# Designing a Minibinder Around a Loop Phenylalanine on an SRPBCC Family Protein

The most distinctive feature of this site is a phenylalanine on a target loop, which three different strands of the starting binder reached at once. The target is an SRPBCC family protein from Chloroflexota, and the binder is a 93-residue minibinder. All structures and outcomes here are computed, not measured: each substitution was judged by comparing how well a structure prediction model rated the interface with and without it. Whether any of these designs truly binds is unknown.

Target sequence: MVEINREVIIDASLERIFVYLSKPGNLPDIWPSLILIKNERLLPNGGYSFQWEYKMFGMHFKGTGEYTHIVPNQWFTVTIKGNLESVITWTFRPNDGQTRVTFTIEYQTPLPILNRIGKMIIENMNEREADLILANLQAIFTGNQSKNR

Starting binder sequence: ETIEFDRSELETLAEFLEEALEEFPADSEEPQMIAAELVNDDGDERYAVVVARGEGYYYLNIIDEDQKIYEFDYTRDELEEFVEAIEEFLENN

Here is the predicted structure of the unmutated complex.
Amino acid sequence: MVEINREVIIDASLERIFVYLSKPGNLPDIWPSLILIKNERLLPNGGYSFQWEYKMFGMHFKGTGEYTHIVPNQWFTVTIKGNLESVITWTFRPNDGQTRVTFTIEYQTPLPILNRIGKMIIENMNEREADLILANLQAIFTGNQSKNR
Amino acid sequence: ETIEFDRSELETLAEFLEEALEEFPADSEEPQMIAAELVNDDGDERYAVVVARGEGYYYLNIIDEDQKIYEFDYTRDELEEFVEAIEEFLENN
């Protein structure tokens, strides 16, 4: 298991950001390598199960995901199964009228990697992906605020 | 956009691609990958390279210092021809 933890401060209400991220259909808009989300189904816990496709190294990976633990407006987890396996945690805290959003992902290497350099390359790539996800999330809420003025 | 390799990077690339061809059977059904860093004439590692094997293809990915990825897909014959072209260039220059 490899872990990535990143956070960002967003000038938007915690509730708006929580609702946005709780809908898997929104994730392809912020997650560059995520090609699509489909077959979303509401679960008894208020979250969703879904199917996903992901692109890495020219190849497409597929599987299912499920929101597994949800504490409204505080945090939730998403368990990812299939060709790629991970557990994602989103955490939300108030921060001086803004929102601190923390993204944590624990993942297994997606395919047999025959050498140590390959492991390093995947780890660096995934860290940059996490940075991009949070930057894109921030831009969505910052851009909308500018437009509404 | 173009990628420019110096001599040391081409030598490392050719050796790496030969290794990938040896490590990945043409009939492999499971995705697999191997990677390396290309070392230039000055000893710096400007590029990383990944070969991913699956779906009947070899996917070459070249990653620059800005993390931009250049993607190429090859049949086995095409990749062997590419390696041979690199080796011929290195031998004649």

That phenylalanine is the target's Phe57. In the starting model, the binder's Met33, Val50 and Asn61 all touched it, and Asn61 also used its side chain to hydrogen-bond to its backbone. Around it lay a mostly nonpolar surface: Met59, the loop from Leu111 to Asn115, and a helix carrying Ile117, Ile121 and Ile122. Charge appeared at the edges, where the binder's Glu71 formed a salt bridge with the target's Lys55. The starting design was the first incumbent, and each trial below altered whichever design was the incumbent at the time.

## The first strand and its neighbors

Trial 1 combined serine 28 to threonine, in the loop before strand 1, with alanine 35 to glutamate, in strand 1. With both in place, the binder was predicted to hold the target far more loosely than the incumbent did, so neither was kept. Ser28 had no steady contact with the target. Ala35 lay against the target's Ile117, and its backbone hydrogen-bonded to Asn115. The variant could not be placed reliably, so its contacts are unknown. A plausible reason is that glutamate brought bulk and charge to a spot that had held a small nonpolar side chain, though this pair alone could not separate the two substitutions.

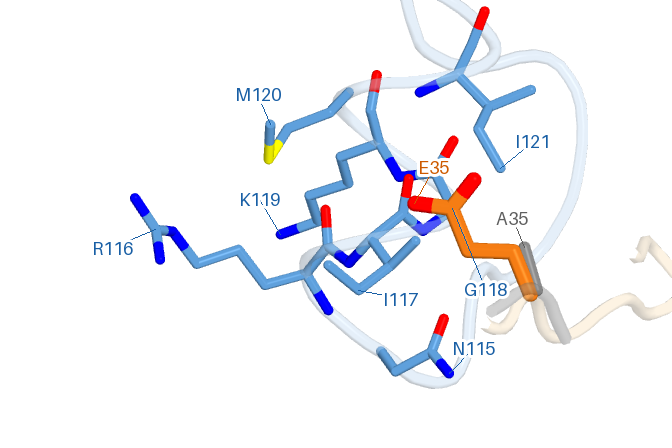
Alanine 35 to glutamate laid onto the earlier design's pose, with the old side chain in gray, the new one in orange and target residues including Asn115, Ile117 and Ile121 in blue. Throughout, dashed lines are the polar contacts of just the one model drawn; a bond that most other predictions lack is treated as absent in the text.

Trial 2 made a single substitution in strand 1, methionine 33 to asparagine. Given this change, the model would expect diminished binding, and the incumbent stayed. Met33 had been among the best-connected binder residues, touching the target's Phe57, Leu111, Ile113, Gly118 and Ile122 while its backbone paired with Pro112 and Leu114. No trustworthy pose emerged for the variant. Asparagine is shorter and polar, which probably suited these largely nonpolar surroundings poorly.

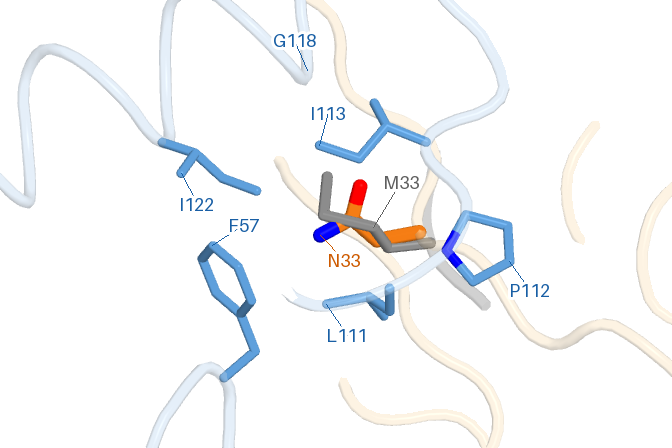
Methionine 33 to asparagine laid onto the earlier design's pose, beside the target's Phe57, Leu111, Pro112, Ile113, Gly118 and Ile122.

Trial 3 paired glutamate 37 to tyrosine, in strand 1, with tyrosine 59 to valine, in strand 3. The complex was predicted to form about as readily as the incumbent's, and the pair was not carried forward. Glu37 had only grazed the target's Ile117, whereas Tyr37 rested against Ile117 and Met120. Tyr59 had covered Gly58 and Met59, whereas Val59 made only slight contact with Phe57 and Gly58. Elsewhere, Met33 and Val50 lost their contacts with Phe57, while Val49 gained one. Gains and losses may simply have offset each other.

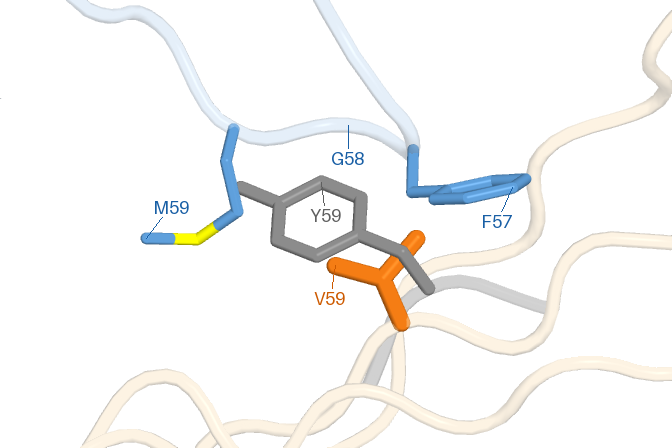
Tyrosine 59 to valine, shown with the target's Phe57, Gly58 and Met59.

Trial 4 tested alanine 35 to glutamate by itself. Its predicted effect on the binder's hold was a far looser grip, and the incumbent stayed. Once more the model offered no dependable pose to compare with Ala35's place beside the target's Ile117 and Asn115. This trial isolated the substitution: glutamate at 35 was enough on its own to cause a large predicted loss. That fits the idea that its size and charge were the trouble, while leaving threonine 28 unjudged.

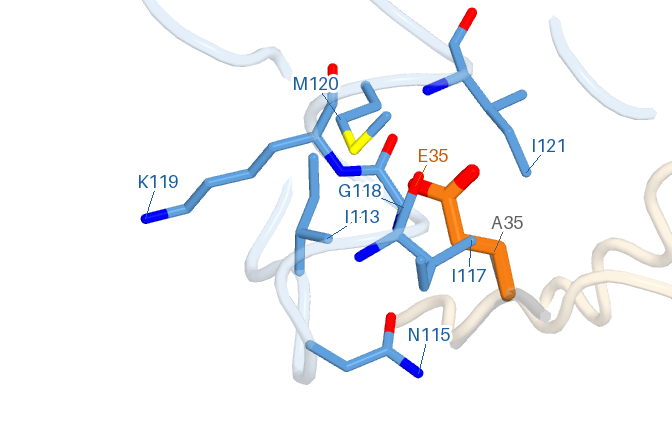
Alanine 35 to glutamate as a single substitution, laid onto the earlier design's pose near the target's Ile113, Asn115, Ile117 and Ile121.

Trial 5 changed isoleucine 34 to leucine, also in strand 1. In terms of binding the target, this presumably left the binder on par with the incumbent, which was retained. Ile34 had rested on the target's Leu114; Leu34 kept that contact and added one with Asn115. The two side chains are nonpolar and equal in size, which probably explains why so little changed.

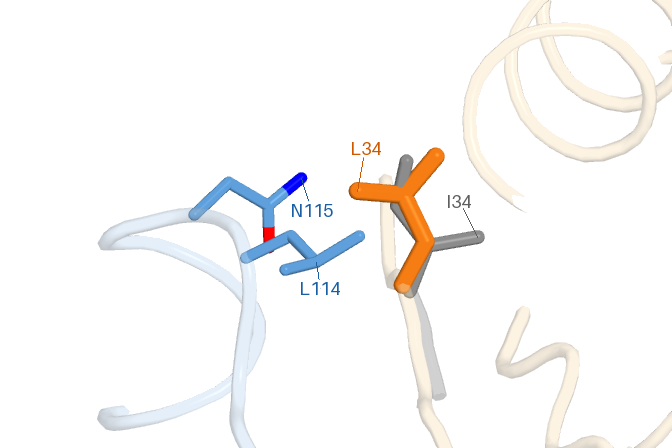
Isoleucine 34 to leucine, next to the target's Leu114 and Asn115.

## From helix 1 into the first strand

Trial 6 brought back isoleucine 34 to leucine and joined it to phenylalanine 16 to valine, in helix 1. Set against the incumbent, the predicted advantage in binding went to the variant, and both substitutions were carried forward. Neither Phe16 nor Val16 had steady contact with the target. Leu34 now lay on Ile113 instead of Leu114. Nearby, Glu30 gained Pro112 and Pro31 gained Phe61, but Phe24 lost Leu114 and Met33 lost a backbone hydrogen bond to Pro112. These mixed changes do not explain the gain. Leucine 34 alone had made no clear difference, and valine 16 was never tried alone, so the credit belongs to the pair.

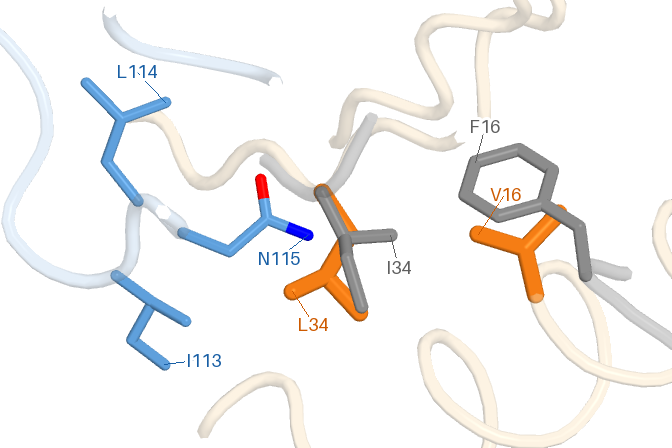
Isoleucine 34 to leucine, from the variant that also carried phenylalanine 16 to valine, near the target's Ile113, Leu114 and Asn115.

Trial 7 replaced phenylalanine 24 with serine in the loop after helix 1. After this substitution, the binder was predicted to hold on far more loosely than the incumbent, which stayed in place. Phe24 had rested on the target's Ile113, and the serine variant yielded no pose worth reading. Serine is small and polar, so it probably could not replace the nonpolar surface that the aromatic ring had offered.

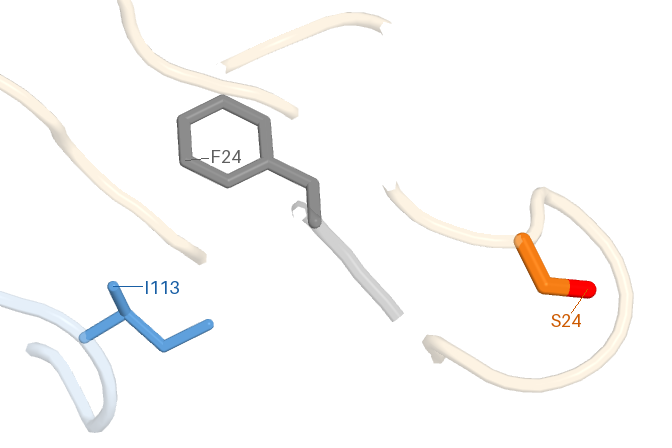
Phenylalanine 24 to serine laid onto the earlier design's pose, beside the target's Ile113.

Trial 8 combined methionine 33 to tyrosine with tyrosine 59 to valine. Given the two together, the model would expect severely diminished binding, and neither was kept. Met33 had touched the target's Phe57, Leu111, Leu114, Gly118 and Ile122, and Tyr59 had touched Gly58 and Met59; the variant's own contacts could not be trusted. Valine 59 had been part of an evenly matched pair in trial 3, so suspicion falls more on tyrosine 33, whose rigid ring may have fitted poorly where flexible methionine had been. The pair was not separated, however.

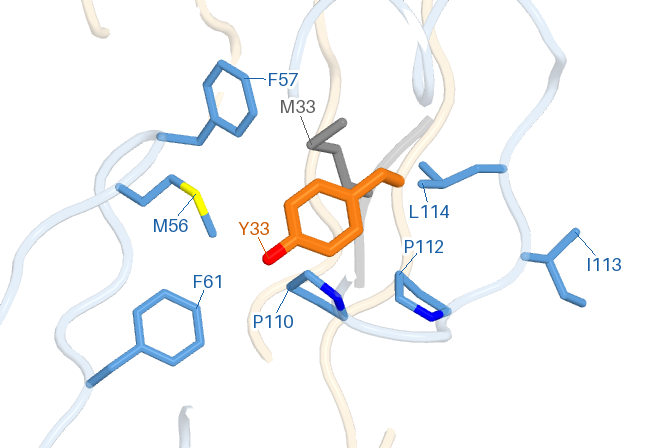
Methionine 33 to tyrosine, with target residues including Phe57, Phe61, Ile113 and Leu114.

## The central strands over Phe57

Trial 9 changed asparagine 61 to tryptophan in strand 3. The complex was predicted to form far less readily than the incumbent's, so the asparagine remained. Its side chain had hydrogen-bonded to the backbone of the target's Phe57 and also rested against that residue. No reliable arrangement was found for Trp61. Tryptophan is much larger and lacks asparagine's amide group, so it was probably a poor substitute in this role.

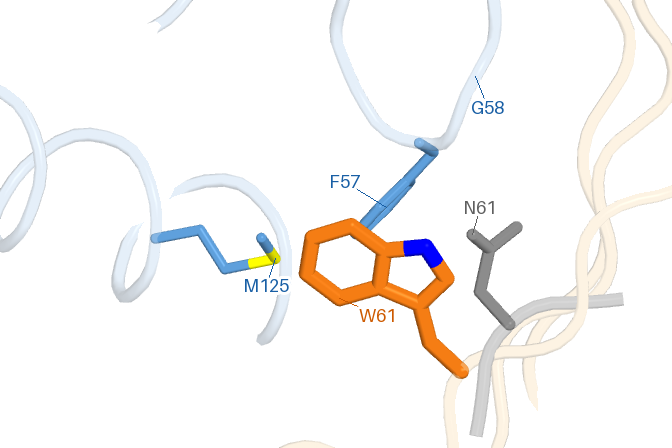
Asparagine 61 to tryptophan, near the target's Phe57, Gly58 and Met125.

Trial 10 joined glutamate 37 to glutamine with asparagine 61 to aspartate. The predicted effect on the binder's hold was again a far looser one, and the incumbent continued unchanged. Glu37 had made only slight contact with the target's Ile117, while Asn61 had its hydrogen bond and contact at Phe57. The variant's pose was too uncertain to interpret. Aspartate is close to asparagine in size but carries a negative charge, which may have disturbed the polar contact, although glutamine 37 cannot be cleared from this trial.

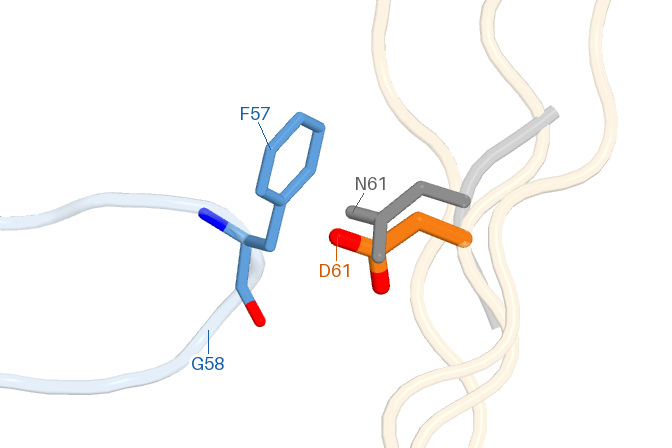
Asparagine 61 to aspartate, with the target's Phe57 and Gly58.

Trial 11 changed valine 50 to isoleucine in strand 2. In terms of binding the target, this presumably made the binder inferior to the incumbent, and valine was kept. Both side chains touched the target's Phe57 and Ile121. The differences arose nearby, where Glu30 lost Pro112 and Met33 lost Gly118. Isoleucine is slightly larger, and its added bulk may have unsettled the neighboring fit.

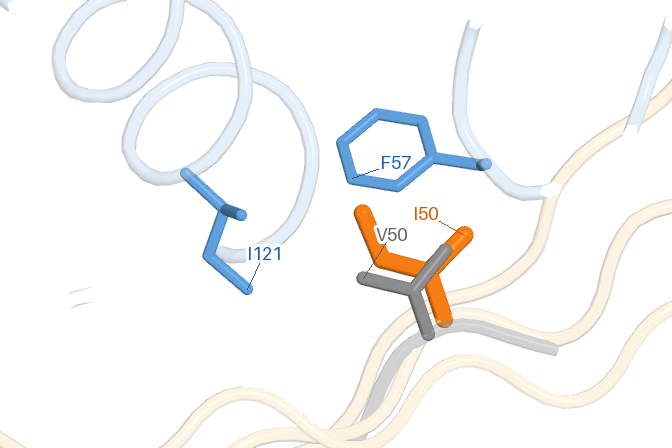
Valine 50 to isoleucine, against the target's Phe57 and Ile121.

## From strand 4 to the loop ahead of strand 1

Trial 12 changed glutamine 67 to tryptophan in strand 4. Measured against the incumbent, the predicted advantage in binding lay with the variant, and tryptophan was carried forward. Gln67 had made only marginal contact with the target's Arg128. Trp67 reached Ile121, Asn124, Met125 and Arg128 along the helix. Its large aromatic surface probably accounts for the broader contact.

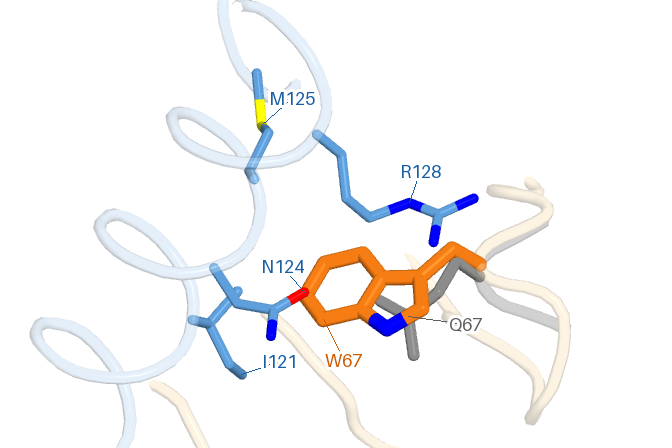
Glutamine 67 to tryptophan, with the target's Ile121, Asn124, Met125 and Arg128.

Trial 13 combined valine 50 to tyrosine with asparagine 61 to tyrosine. After both substitutions, the binder was predicted to hold on far more loosely than the incumbent, and both were dropped. Val50 had rested on the target's Phe57 and Ile121, and Asn61 had bonded to Phe57's backbone. The variant gave no firm pose. Two bulky rings probably could not fit where smaller side chains had met Phe57, but the trial does not show which did more harm.

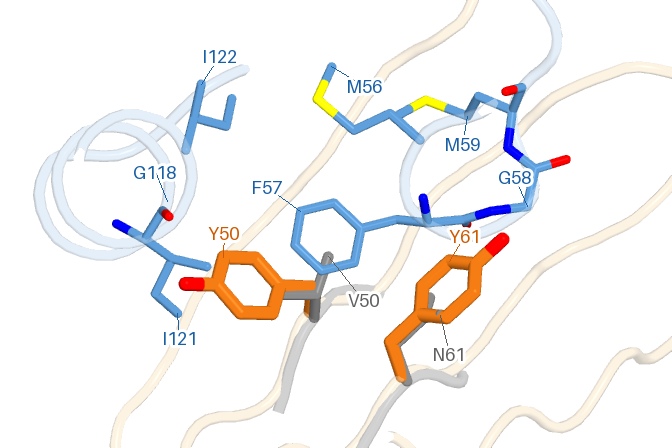
Asparagine 61 to tyrosine and valine 50 to tyrosine laid onto the earlier design's pose, around the target's Phe57, Met59, Ile121 and Ile122.

Trial 14 changed proline 31 to phenylalanine in the loop before strand 1. Given this substitution, the model would expect improved binding, and phenylalanine 31 joined the incumbent. Pro31 had touched the target's Met59, Phe61 and Leu111. Phe31 kept Met59 and Phe61, gave up Leu111, and gained His60 and Asn83. The larger aromatic side chain probably offered more surface to this patch.

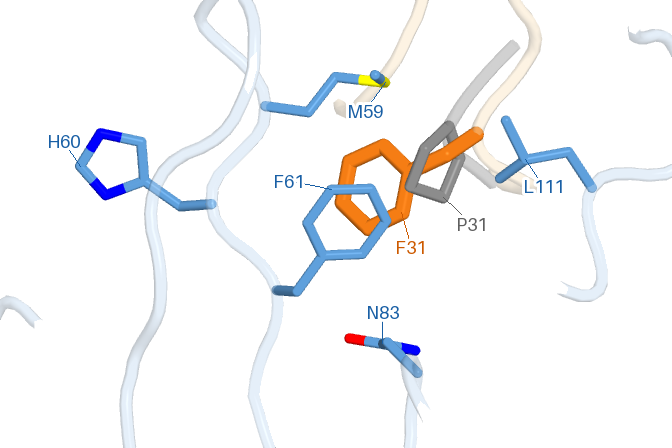
Proline 31 to phenylalanine, beside the target's Met59, His60, Phe61, Asn83 and Leu111.

Trial 15 returned to strand 4 with tryptophan 67 to phenylalanine. The complex was predicted to form far less readily than the incumbent's, so tryptophan stayed. Phe67 still touched the target's Asn124, Met125 and Arg128 but lost Ile121; elsewhere, Ile69 lost Phe57 and Tyr59 gained Met59. Phenylalanine's smaller ring may explain the lost reach, but these modest contact changes do not fully account for so large a drop.

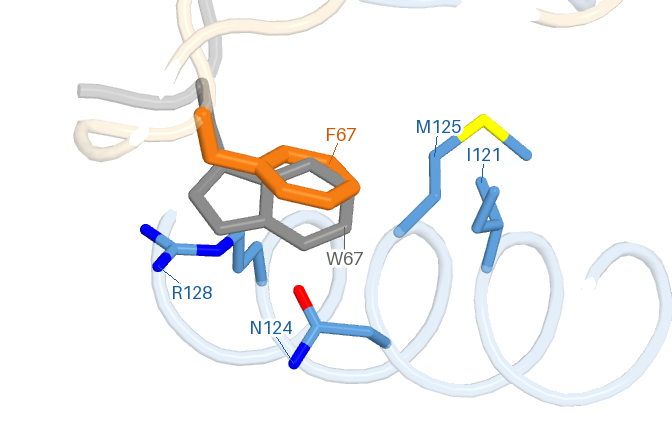
Tryptophan 67 to phenylalanine, with the target's Ile121, Asn124, Met125 and Arg128.

The overall best was therefore the design from trial 14, carrying valine 16, phenylalanine 31, leucine 34 and tryptophan 67. It was predicted to bind far better than the starting design, with a confidently modelled interface.

Final binder sequence: ETIEFDRSELETLAEVLEEALEEFPADSEEFQMLAAELVNDDGDERYAVVVARGEGYYYLNIIDEDWKIYEFDYTRDELEEFVEAIEEFLENN

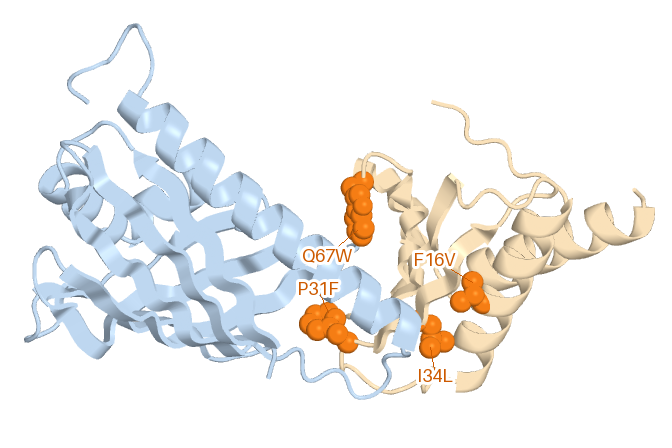
The whole final complex, with the target in pale blue, the binder in pale orange and the side chains that differ from the start as orange spheres.

## What this target wants from a binder

The predictions favor a compact, mostly nonpolar center around the target's Phe57. At position 33 they favor methionine; asparagine was worse, and tyrosine failed in company with another change. At 50 they favor valine, since even isoleucine cost something. At 61 they favor asparagine, whose side chain bonds to Phe57's backbone: tryptophan failed alone, and aspartate and tyrosine failed within pairs.

Beside this center, position 35 calls for something small, and glutamate there is best avoided. Position 24 favors phenylalanine over serine against Ile113, while position 34 accepted either isoleucine or leucine.

Toward the edges, larger aromatics were favored: phenylalanine at 31, near Met59 and Phe61, and tryptophan at 67, along the helix from Ile121 to Arg128. Phenylalanine was no replacement for that tryptophan. Positions 37 and 59 remain unsettled because they were changed only in pairs. The salt bridge from Glu71 to the target's Lys55 was never tested, but it pairs opposite charges and seems sensible to keep.